Reshaping a nanobody against the MgtE N-terminal domain

The starting design is a nanobody that sets its three binding loops, CDR1, CDR2 and CDR3, against a mostly helical surface. Its target is a magnesium transporter MgtE N-terminal domain-containing protein from Vibrio parahaemolyticus. All structures and binding changes here are computer predictions, not laboratory measurements.

Target sequence: MMIDSSQLQINRKVPHLLAEIIKAIESTEDLSFLKDYQEAQIANILESVNIAYRKRVIEAVPPEKYWTVLNLLRYDTAKHIHQSLNKELQHERLAYITDSELIIFADFLPTEFVDEYLIDQSEESVAHIQQALSYEITKWGDMPSRIF

Starting nanobody: QVQLVESGGGSVQAGGSLRLSCAASGNIKAIALYGWFRQAPGKEREGVAALLRVDGNTYYADSVKGRFTVSLDNAKNTVYLQMNSLKPEDTALYYCAALRIRRLLRGAGAEDFDYWGQGTQVTVSA

Structure prediction before any mutation:
């Protein structure tokens, strides 16, 4: 990810927001104030906090901001955070996923969801999604060597 | 869900030809790759041919290159394996399989195929 000056400003402010979040968690206060922060600020916090706090932080993020926040995280961090949510919370957030986010996160999304998502797409859209997911094979002509 | 039904197996003399069919039904939009596999008695199952659904590119095991051709009829959602110049060594139970859309399709192996047909027997006599 390329860092621009606005992301550097957000990173410089992370210690203050982090302290605020930790204080709220330890004081058993809700984290509803997170709705007023930018996705990049929240993503930086999620990369910085103790793993035990990540679930509380991500659960307080409005569902409509969820995938934008995850897309700003390292892939493994996004995967672990998503998997930490219960199924009801996961399902609620899947309603907000876009084509580009589906492509990025396909491997940890529920199989049934991806299949149902594709049913509603045109053949052209399915081909685009599939090509984006299999770029290395179609570009280089290589076959998965482990089949043969 | 996807169902795969093979047909076209049988007995043939060495040097002969057979065409296997695999009719796919269900959510075929979720399929990235069709594969043909075979298993001879007492041997492990092996990959024979594969076809990438999005662009029709085909791939073959070295043992069948130049003799077998995999193809897809999109209108019928049916995958074919044309087997020419058959040898006794080609005798096996042949399976159609499908691999669903996934990231890093290049790293997939036989164990990653999601859907399997029942198999159709091919017997090639000397």
């Amino acid at each position: 990810m390329m860092i621009d000056s606005s992301q550097l400003q957000i990173n410089r402010k992370v210690p203050h927001l982090l302290a605020e979040i930790i204080k709220a968690i330890e004081s058993t206060e809700d984290l509803s104030f997170l709705k007023d922060y930018q996705e990049a600020q929240i993503a930086n916090i999620l990369e910085s906090v103790n793993i035990a706090y990540r679930k509380r932080v991500i659960e307080a993020v409005p569902p409509e901001k969820y995938w934008t926040v995850l897309n700003l995280l390292r892939y493994d961090t996004a995967k672990h955070i998503h998997q930490s949510l219960n199924k009801e919370l996961q399902h609620e957030r899947l309603a907000y996923i876009t084509d580009s986010e589906l492509i990025i996160f396909a491997d940890f999304l529920p199989t049934e969801f991806v299949d149902e998502y594709l049913i509603d797409q045109s053949e052209e859209s399915v081909a685009h999604i599939q090509q984006a997911l299999s770029y290395e094979i179609t570009k280089w002509g290589d076959m998965p060597s482990r089949i043969f | 869900q996807v169902q795969l039904v093979e047909s076209g197996g049988g007995s043939v003399q060495a040097g002969g030809s057979l065409r296997l069919s695999c009719a796919a039904s269900g959510n075929i939009k979720a399929i990235a790759l069709y594969g043909w596999f075979r298993q001879a008695p007492g041997k492990e199952r092996e990959g024979v041919a594969a076809l990438l659904r999005v662009d029709g590119n085909t791939y073959y095991a070295d043992s069948v290159k130049g003799r077998f051709t995999v193809s897809l009829d999109n209108a019928k959602n049916t995958v074919y394996l044309q087997m020419n110049s058959l040898k006794p060594e080609d005798t096996a139970l042949y399976y159609c399989a499908a691999l669903r859309i996934r990231r890093l399709l290049r790293g997939a192996g036989a164990e990653d195929f999601d859907y399997w047909g029942q198999g159709t027997q091919v017997t090639v006599s000397a």

Residues are numbered sequentially along each chain, not by an antibody scheme, and every replacement is in the binder. In CDR1, Asn27 and Lys29 hydrogen bond to the target's backbone. In CDR2, Val54 rests against the target helix carrying Gln130, and Tyr59 meets target Met143 and Phe148. CDR3 supplies nonpolar contacts and salt bridges to target Asp107, Asp115 and Arg146. This design is the first running best.

Round 1 makes Arg53Leu in CDR2 and Leu104Arg in CDR3. Arg53 forms a salt bridge with target Glu123, while Leu104 grazes target Leu133 and Glu136. Computed binding goes down, and the pair is dropped. The variant cannot be placed reliably on the target, so contacts cannot tell us which replacement is responsible.

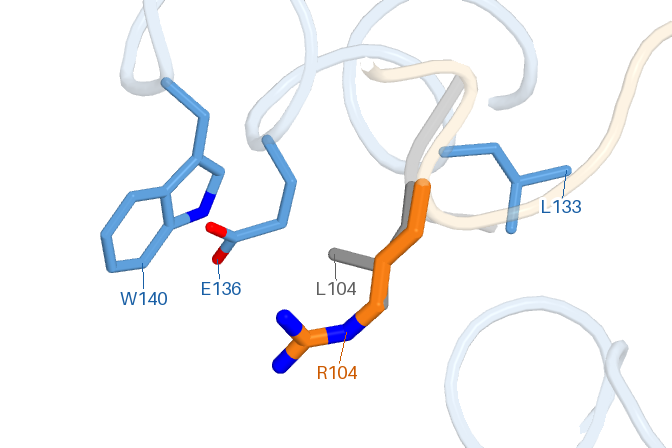
Leu104Arg near target Leu133, Glu136 and Trp140, with the old side chain gray, the new one orange and target residues blue. These views use one predicted model apiece and draw its polar contacts as dashes; the text goes by what most predictions agree on, which may be fewer bonds.

Round 2 tries Ile101Leu in CDR3, where the isoleucine lies against target Leu118, Gln130 and Leu133. The replacement is predicted to be neutral and is not kept. The nanobody shifts, and leucine holds on to Gln130 and Leu133 but leaves Leu118. Gains and losses elsewhere may roughly cancel.

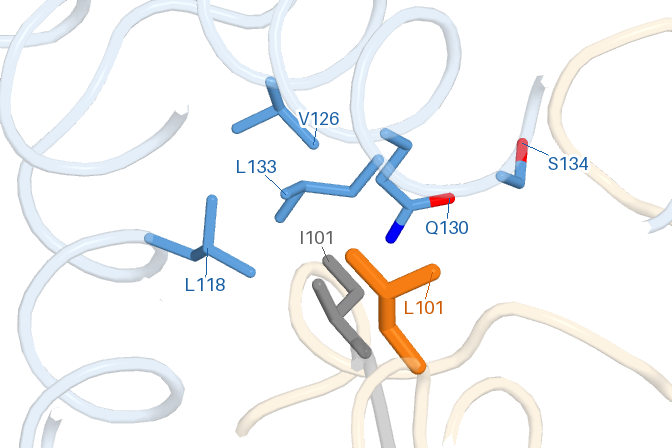
Ile101Leu beside target Leu118, Gln130 and Leu133.

In round 3, Ala108Gly removes a CDR3 methyl group that brushes target Pro144, Arg146 and Ile147. Computed binding holds steady, and alanine stays. Glycine just reaches Arg146, and binder Glu111 and Asp112 lose their salt bridges to that residue, which suggests that those bridges contribute little.

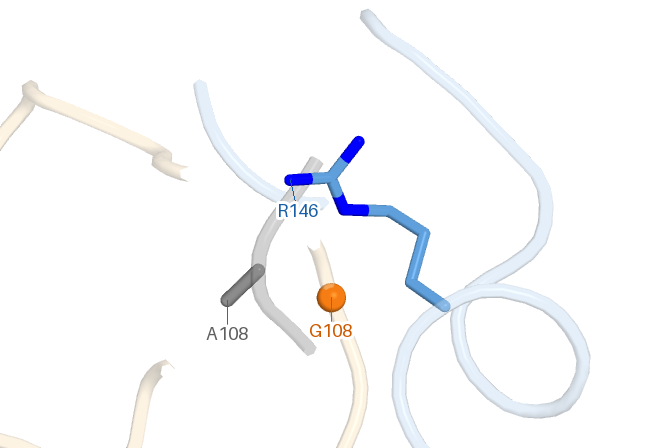
Ala108Gly near target Arg146, with the old binder laid onto the new pose.

Round 4 reverses a charge with Lys29Asp. The lysine lies along target Leu118, Glu123 and Val126 and hydrogen bonds to the backbone of target Ile119 and Gln121. The change is predicted to be deleterious and is discarded. No dependable pose emerges, but aspartate's side chain cannot donate hydrogen bonds, and Glu123 may repel it.

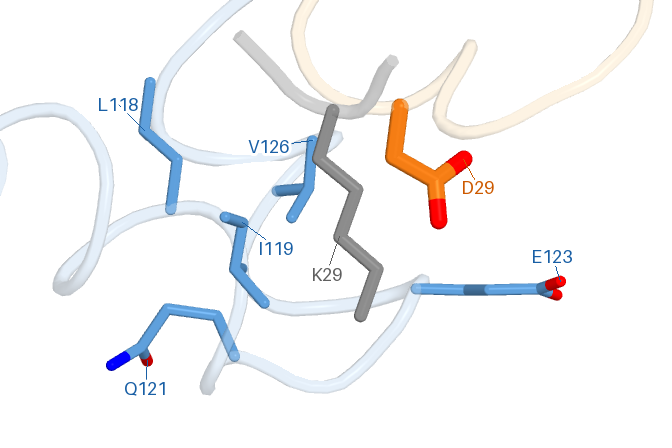
Lys29Asp among target Leu118, Ile119, Gln121, Glu123 and Val126.

Round 5 makes Arg103His in CDR3, where the arginine touches target Tyr75 and Leu133 and pairs with target Asp107. Computed binding goes up, and this becomes the running best. Histidine itself only skims target Thr111, but the pose shifts, and binder Arg102 now hydrogen bonds to the backbone of target Ala106, Asp107 and Leu109. The benefit probably comes from this reseating more than from any histidine contact.

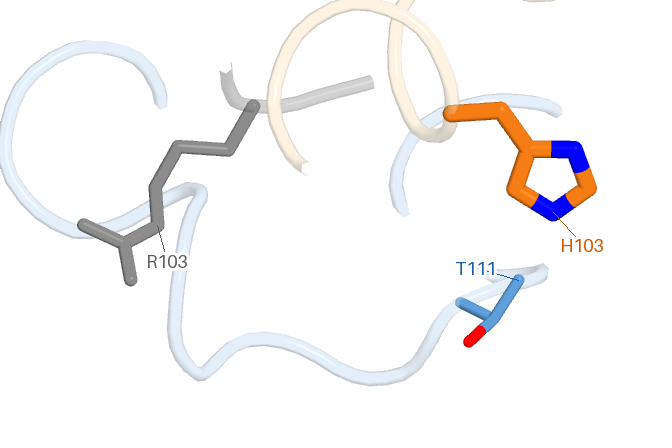
Arg103His near target Thr111, with the old binder laid onto the new pose.

Round 6 combines Val54Ile with Leu105Gly. Val54 contacts target Gln130 and Gln131, and Leu105, in CDR3, covers target Leu133 and Ile137. Computed binding goes down sharply, and neither is kept. The pose is uncertain. Extra bulk at 54 could crowd the helix, while glycine removes nonpolar surface and may loosen CDR3.

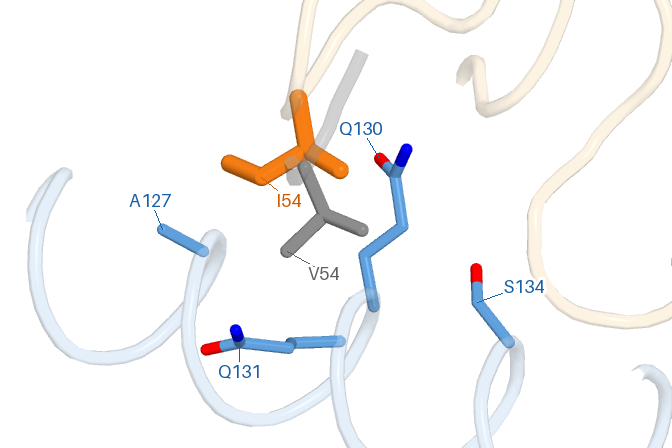
Val54Ile beside target Ala127, Gln130, Gln131 and Ser134.

Round 7 combines Val54Ala with Arg102Met. Val54 meets the same target glutamines, while Arg102 leans on target Thr111 and bonds to the nearby backbone. The pair is predicted to be strongly beneficial and joins the running best. Alanine preserves the glutamine contacts, methionine settles against target Ala106, Thr111 and Val114, and binder Arg106 takes over hydrogen bonding to the backbone of target Ala106 and Leu109. The loop seems to gain nonpolar packing while still satisfying the target's backbone, although neither replacement can be credited alone.

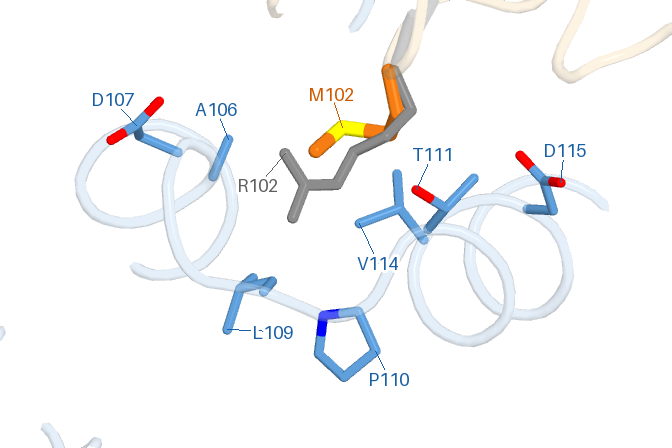
Arg102Met among target Ala106, Asp107, Leu109, Thr111 and Val114.

Round 8 tests Leu33Tyr in CDR1, where leucine touches target Met143 and Ile147. Computed binding goes down, so leucine remains. Tyrosine reaches the same partners, but binder Tyr59 loses contact with Met143. The larger ring may crowd this shared nonpolar patch.

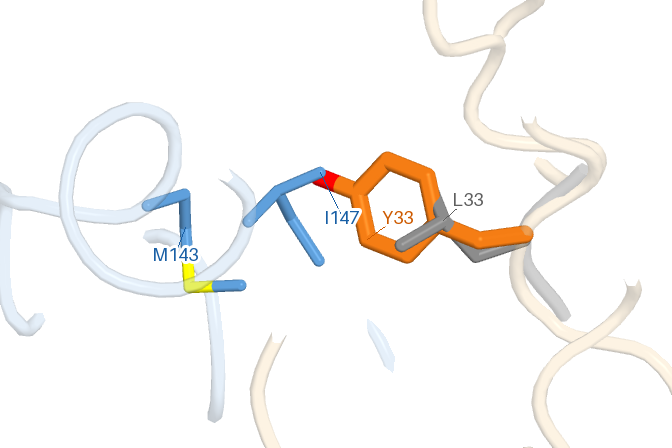
Leu33Tyr against target Met143 and Ile147.

Round 9 makes Asn27Thr and Ala32Gly in CDR1. Asn27 rests on target Ile119, and Ala32 lightly meets target Gln130. The prediction is neutral, and the running best is unchanged. Both new residues keep those contacts, suggesting that neither position depends much on its original side chain.

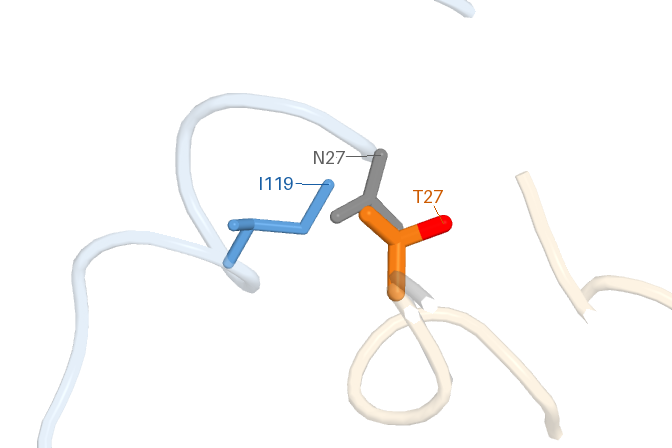
Asn27Thr beside target Ile119.

Round 10 changes CDR3 with Leu104Gln, Arg106His and Gly109Asp. Leu104 now lies against target Ile137 and Met143, its backbone bonded to target Arg146. Arg106 hydrogen bonds to target Thr111 and the backbone of target Ala106, Asp107 and Leu109, while Gly109 grazes target Arg146 and Ile147. The set is predicted to be strongly deleterious and is dropped. Glutamine retains only Ile137, histidine bonds only to Asp107, and aspartate forms no salt bridge with Arg146. Lost packing and lost hydrogen bonds are both plausible causes.

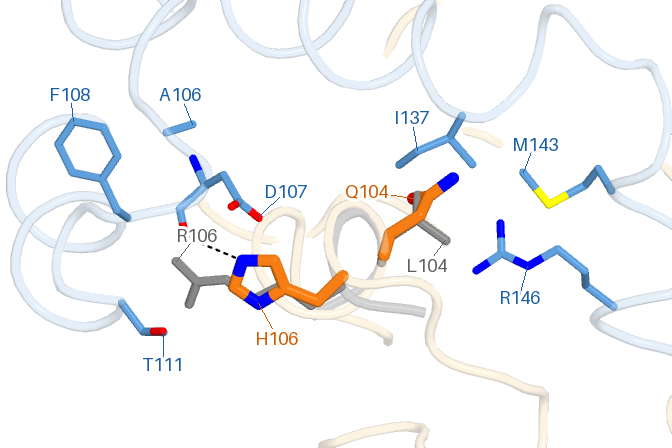
Leu104Gln and Arg106His with target Ala106, Asp107, Thr111, Ile137, Met143 and Arg146.

Round 11 pairs Lys29Arg with Arg100Thr. Lys29 lies across target Leu118, Ile119 and Val126 while bonding to the backbone there, and Arg100, in CDR3, forms salt bridges with target Glu112 and Asp115. Computed binding goes down steeply, and both are set aside. With no trustworthy pose, we can only infer that losing the positive charge at 100, a poor fit for arginine's broad tip at 29, or both are costly.

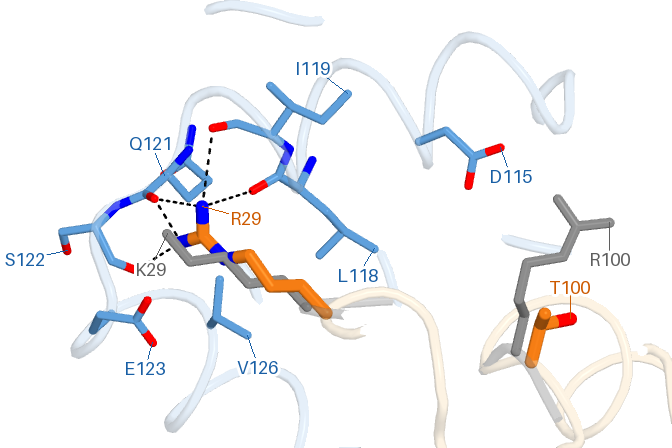
Lys29Arg and Arg100Thr with target Asp115, Leu118, Ile119, Gln121 and Val126.

Round 12 brings together Lys29Trp, Leu104Ile and Arg106Leu. Lys29 and Arg106 both donate hydrogen bonds to the target's backbone, and Leu104 covers target Ile137 and Met143. The prediction is strongly deleterious, so the running best stands. The variant has no reliable placement. Leucine's side chain cannot replace arginine's hydrogen bonds, and tryptophan may be too bulky, but the effects cannot be separated.

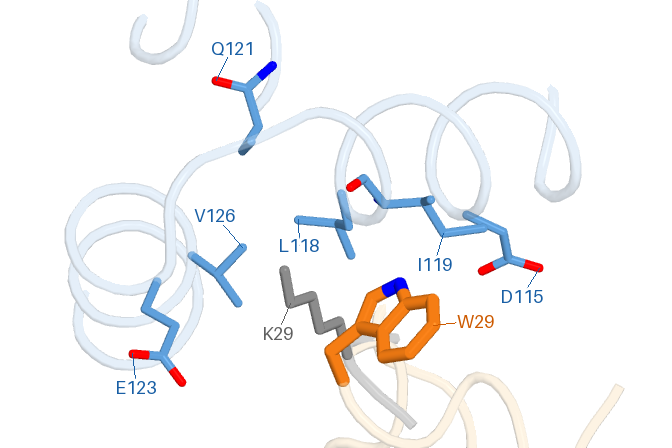
Lys29Trp among target Leu118, Ile119, Gln121, Glu123 and Val126.

Round 13 alters each loop with Ile31Val, Asp55Ala and Gly109His. Ile31 bonds through its backbone to target Gln130, Asp55 just reaches target Thr138, and Gly109 skims target Arg146 and Ile147. Computed binding goes down a long way, and none is kept. Valine preserves the backbone bond, alanine brushes target Gln130 and Gln131, and histidine presses on Arg146. Binder Ala108 loses its backbone bond to Arg146, and binder Arg106 its bond to target Ala106, so a side chain at 109 may distort CDR3.

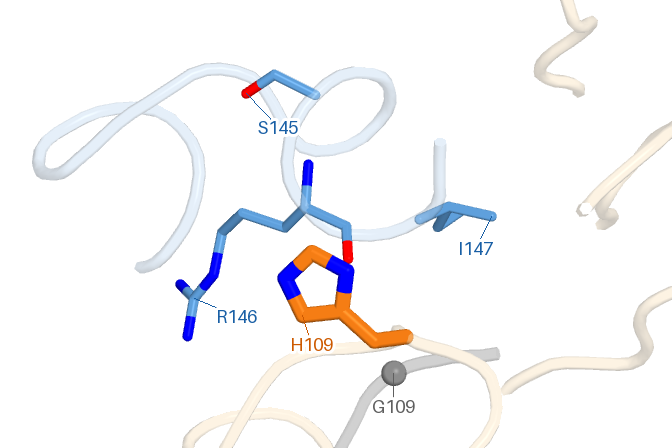
Gly109His beside target Ser145, Arg146 and Ile147.

Round 14 tries Lys29Asn with Leu33Ile. Lys29 packs and hydrogen bonds around target Ile119, and Leu33 touches target Met143 and Ile147. Together they are predicted to be neutral and are not adopted. Isoleucine keeps only Met143, while asparagine touches target Leu118 and Val126 and bonds to the backbone of target Leu118 and Ile119. A hydrogen bond donor that fits may matter more at 29 than a positive charge.

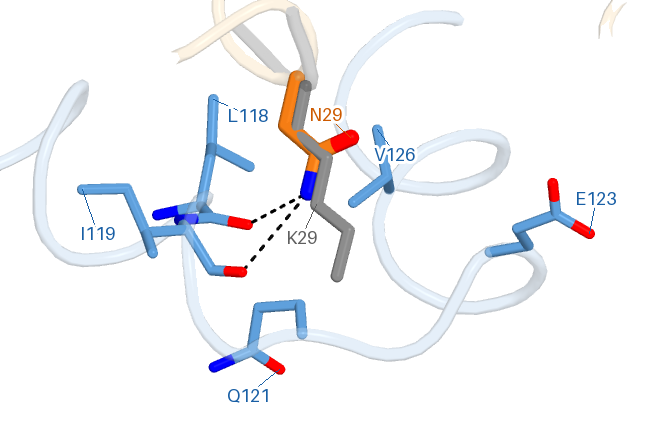
Lys29Asn among target Leu118, Ile119, Gln121 and Val126.

Round 15 makes Ala54Thr and Met102Val. Ala54 sits against target Gln130 and Gln131, and Met102 spans target Ala106, Thr111 and Val114. Computed binding goes down, and the pair is discarded. Threonine trades Gln131 for a hydrogen bond to target Ser134, and valine falls short of Ala106. Position 102 may need length, or position 54 may be too tight for a branched side chain.

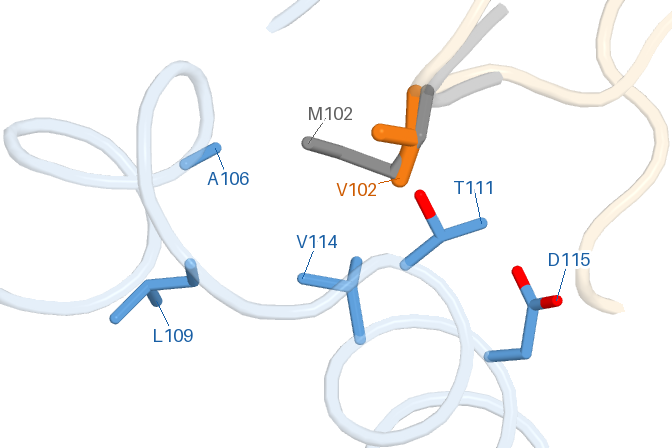
Met102Val beside target Ala106, Thr111 and Val114.

Round 16 introduces Asn27Asp, Leu33Val and Asp55Glu. Asn27 contacts target Ile119, Leu33 meets target Met143 and Ile147, and Asp55 grazes target Thr138. Computed binding stays about level, and the set is not carried forward. Aspartate keeps Ile119, valine keeps only Met143, and glutamate hydrogen bonds to target Gln131. The salt bridge from binder Arg53 to target Glu123 disappears, as it also does in round 14, suggesting that it is dispensable.

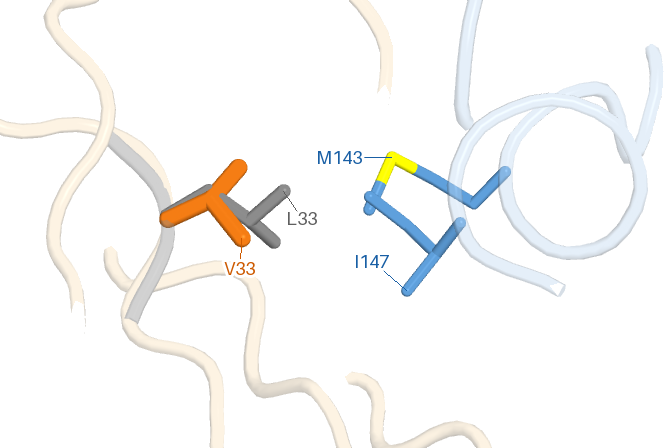
Leu33Val against target Met143 and Ile147.

Round 17 makes Ala32Gly, Arg53Gly and His103Arg. Ala32 and His103 lightly touch target Gln130 and Thr111, respectively, and Arg53 pairs with target Glu123. The combination is predicted to be beneficial and becomes the running best. Gly32 still brushes Gln130, while Gly53 and Arg103 have no consistent target partner. Packing changes elsewhere, with binder Ala50, Ile101 and Leu105 gaining target Ile147, Ile137 and Ala106, respectively, as some other contacts lapse. The new residues' own contacts do not explain the gain, though the glycines may let the loops settle differently.

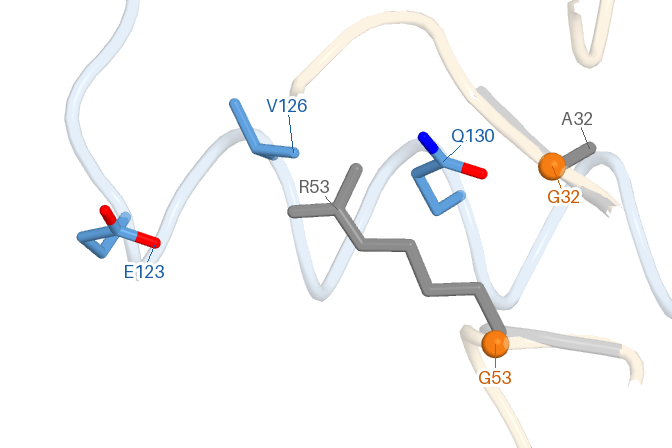
Arg53Gly and Ala32Gly near target Glu123, Val126 and Gln130.

Round 18 tests Arg100Glu, where the arginine forms a salt bridge with target Asp115. Computed binding goes down, and arginine stays. Glutamate puts a negative charge close to Asp115, probably turning attraction into repulsion.

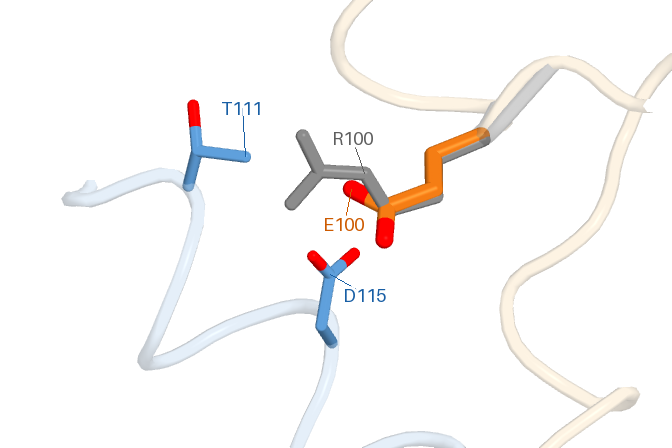
Arg100Glu beside target Thr111 and Asp115.

The overall best is the design from round 17, with a confidently modelled interface and much better predicted binding than the start. It carries Ala32Gly, Arg53Gly, Val54Ala and Arg102Met, position 103 having returned to arginine.

Final nanobody: QVQLVESGGGSVQAGGSLRLSCAASGNIKAIGLYGWFRQAPGKEREGVAALLGADGNTYYADSVKGRFTVSLDNAKNTVYLQMNSLKPEDTALYYCAALRIMRLLRGAGAEDFDYWGQGTQVTVSA

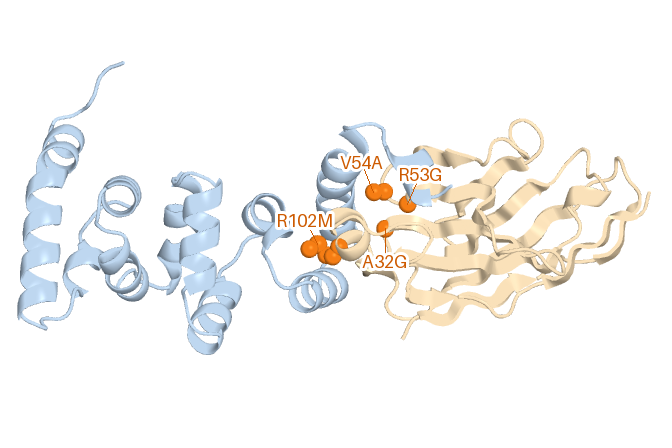
The whole final complex, with the target pale blue, the binder pale orange and side chains that differ from the start as orange spheres.

The predictions favor a binder that combines nonpolar packing with hydrogen bonds to this target's backbone. In CDR3, that means a positive Arg100 facing target Asp115, a long nonpolar Met102 over target Ala106 and Val114, and Arg106 donating bonds to the backbone around target Asp107. Nonpolar side chains at binder positions 101, 104 and 105 gather around target Ile137. Binder Leu33 and Tyr59 cover target Met143 and Ile147, with an aliphatic residue preferred at 33. Binder position 29 favors a donor such as lysine or asparagine, and small residues at 32, 53 and 54 suit the surface around target Gln130.

The predictions argue most directly against a negative charge at binder position 29 or 100 and against tyrosine at 33. Less certainly, because these changes come in groups, they disfavor bulkier residues at 29 and 54, shorter ones at 102 and 106, loss of the leucines at 104 and 105, and replacement of Gly109.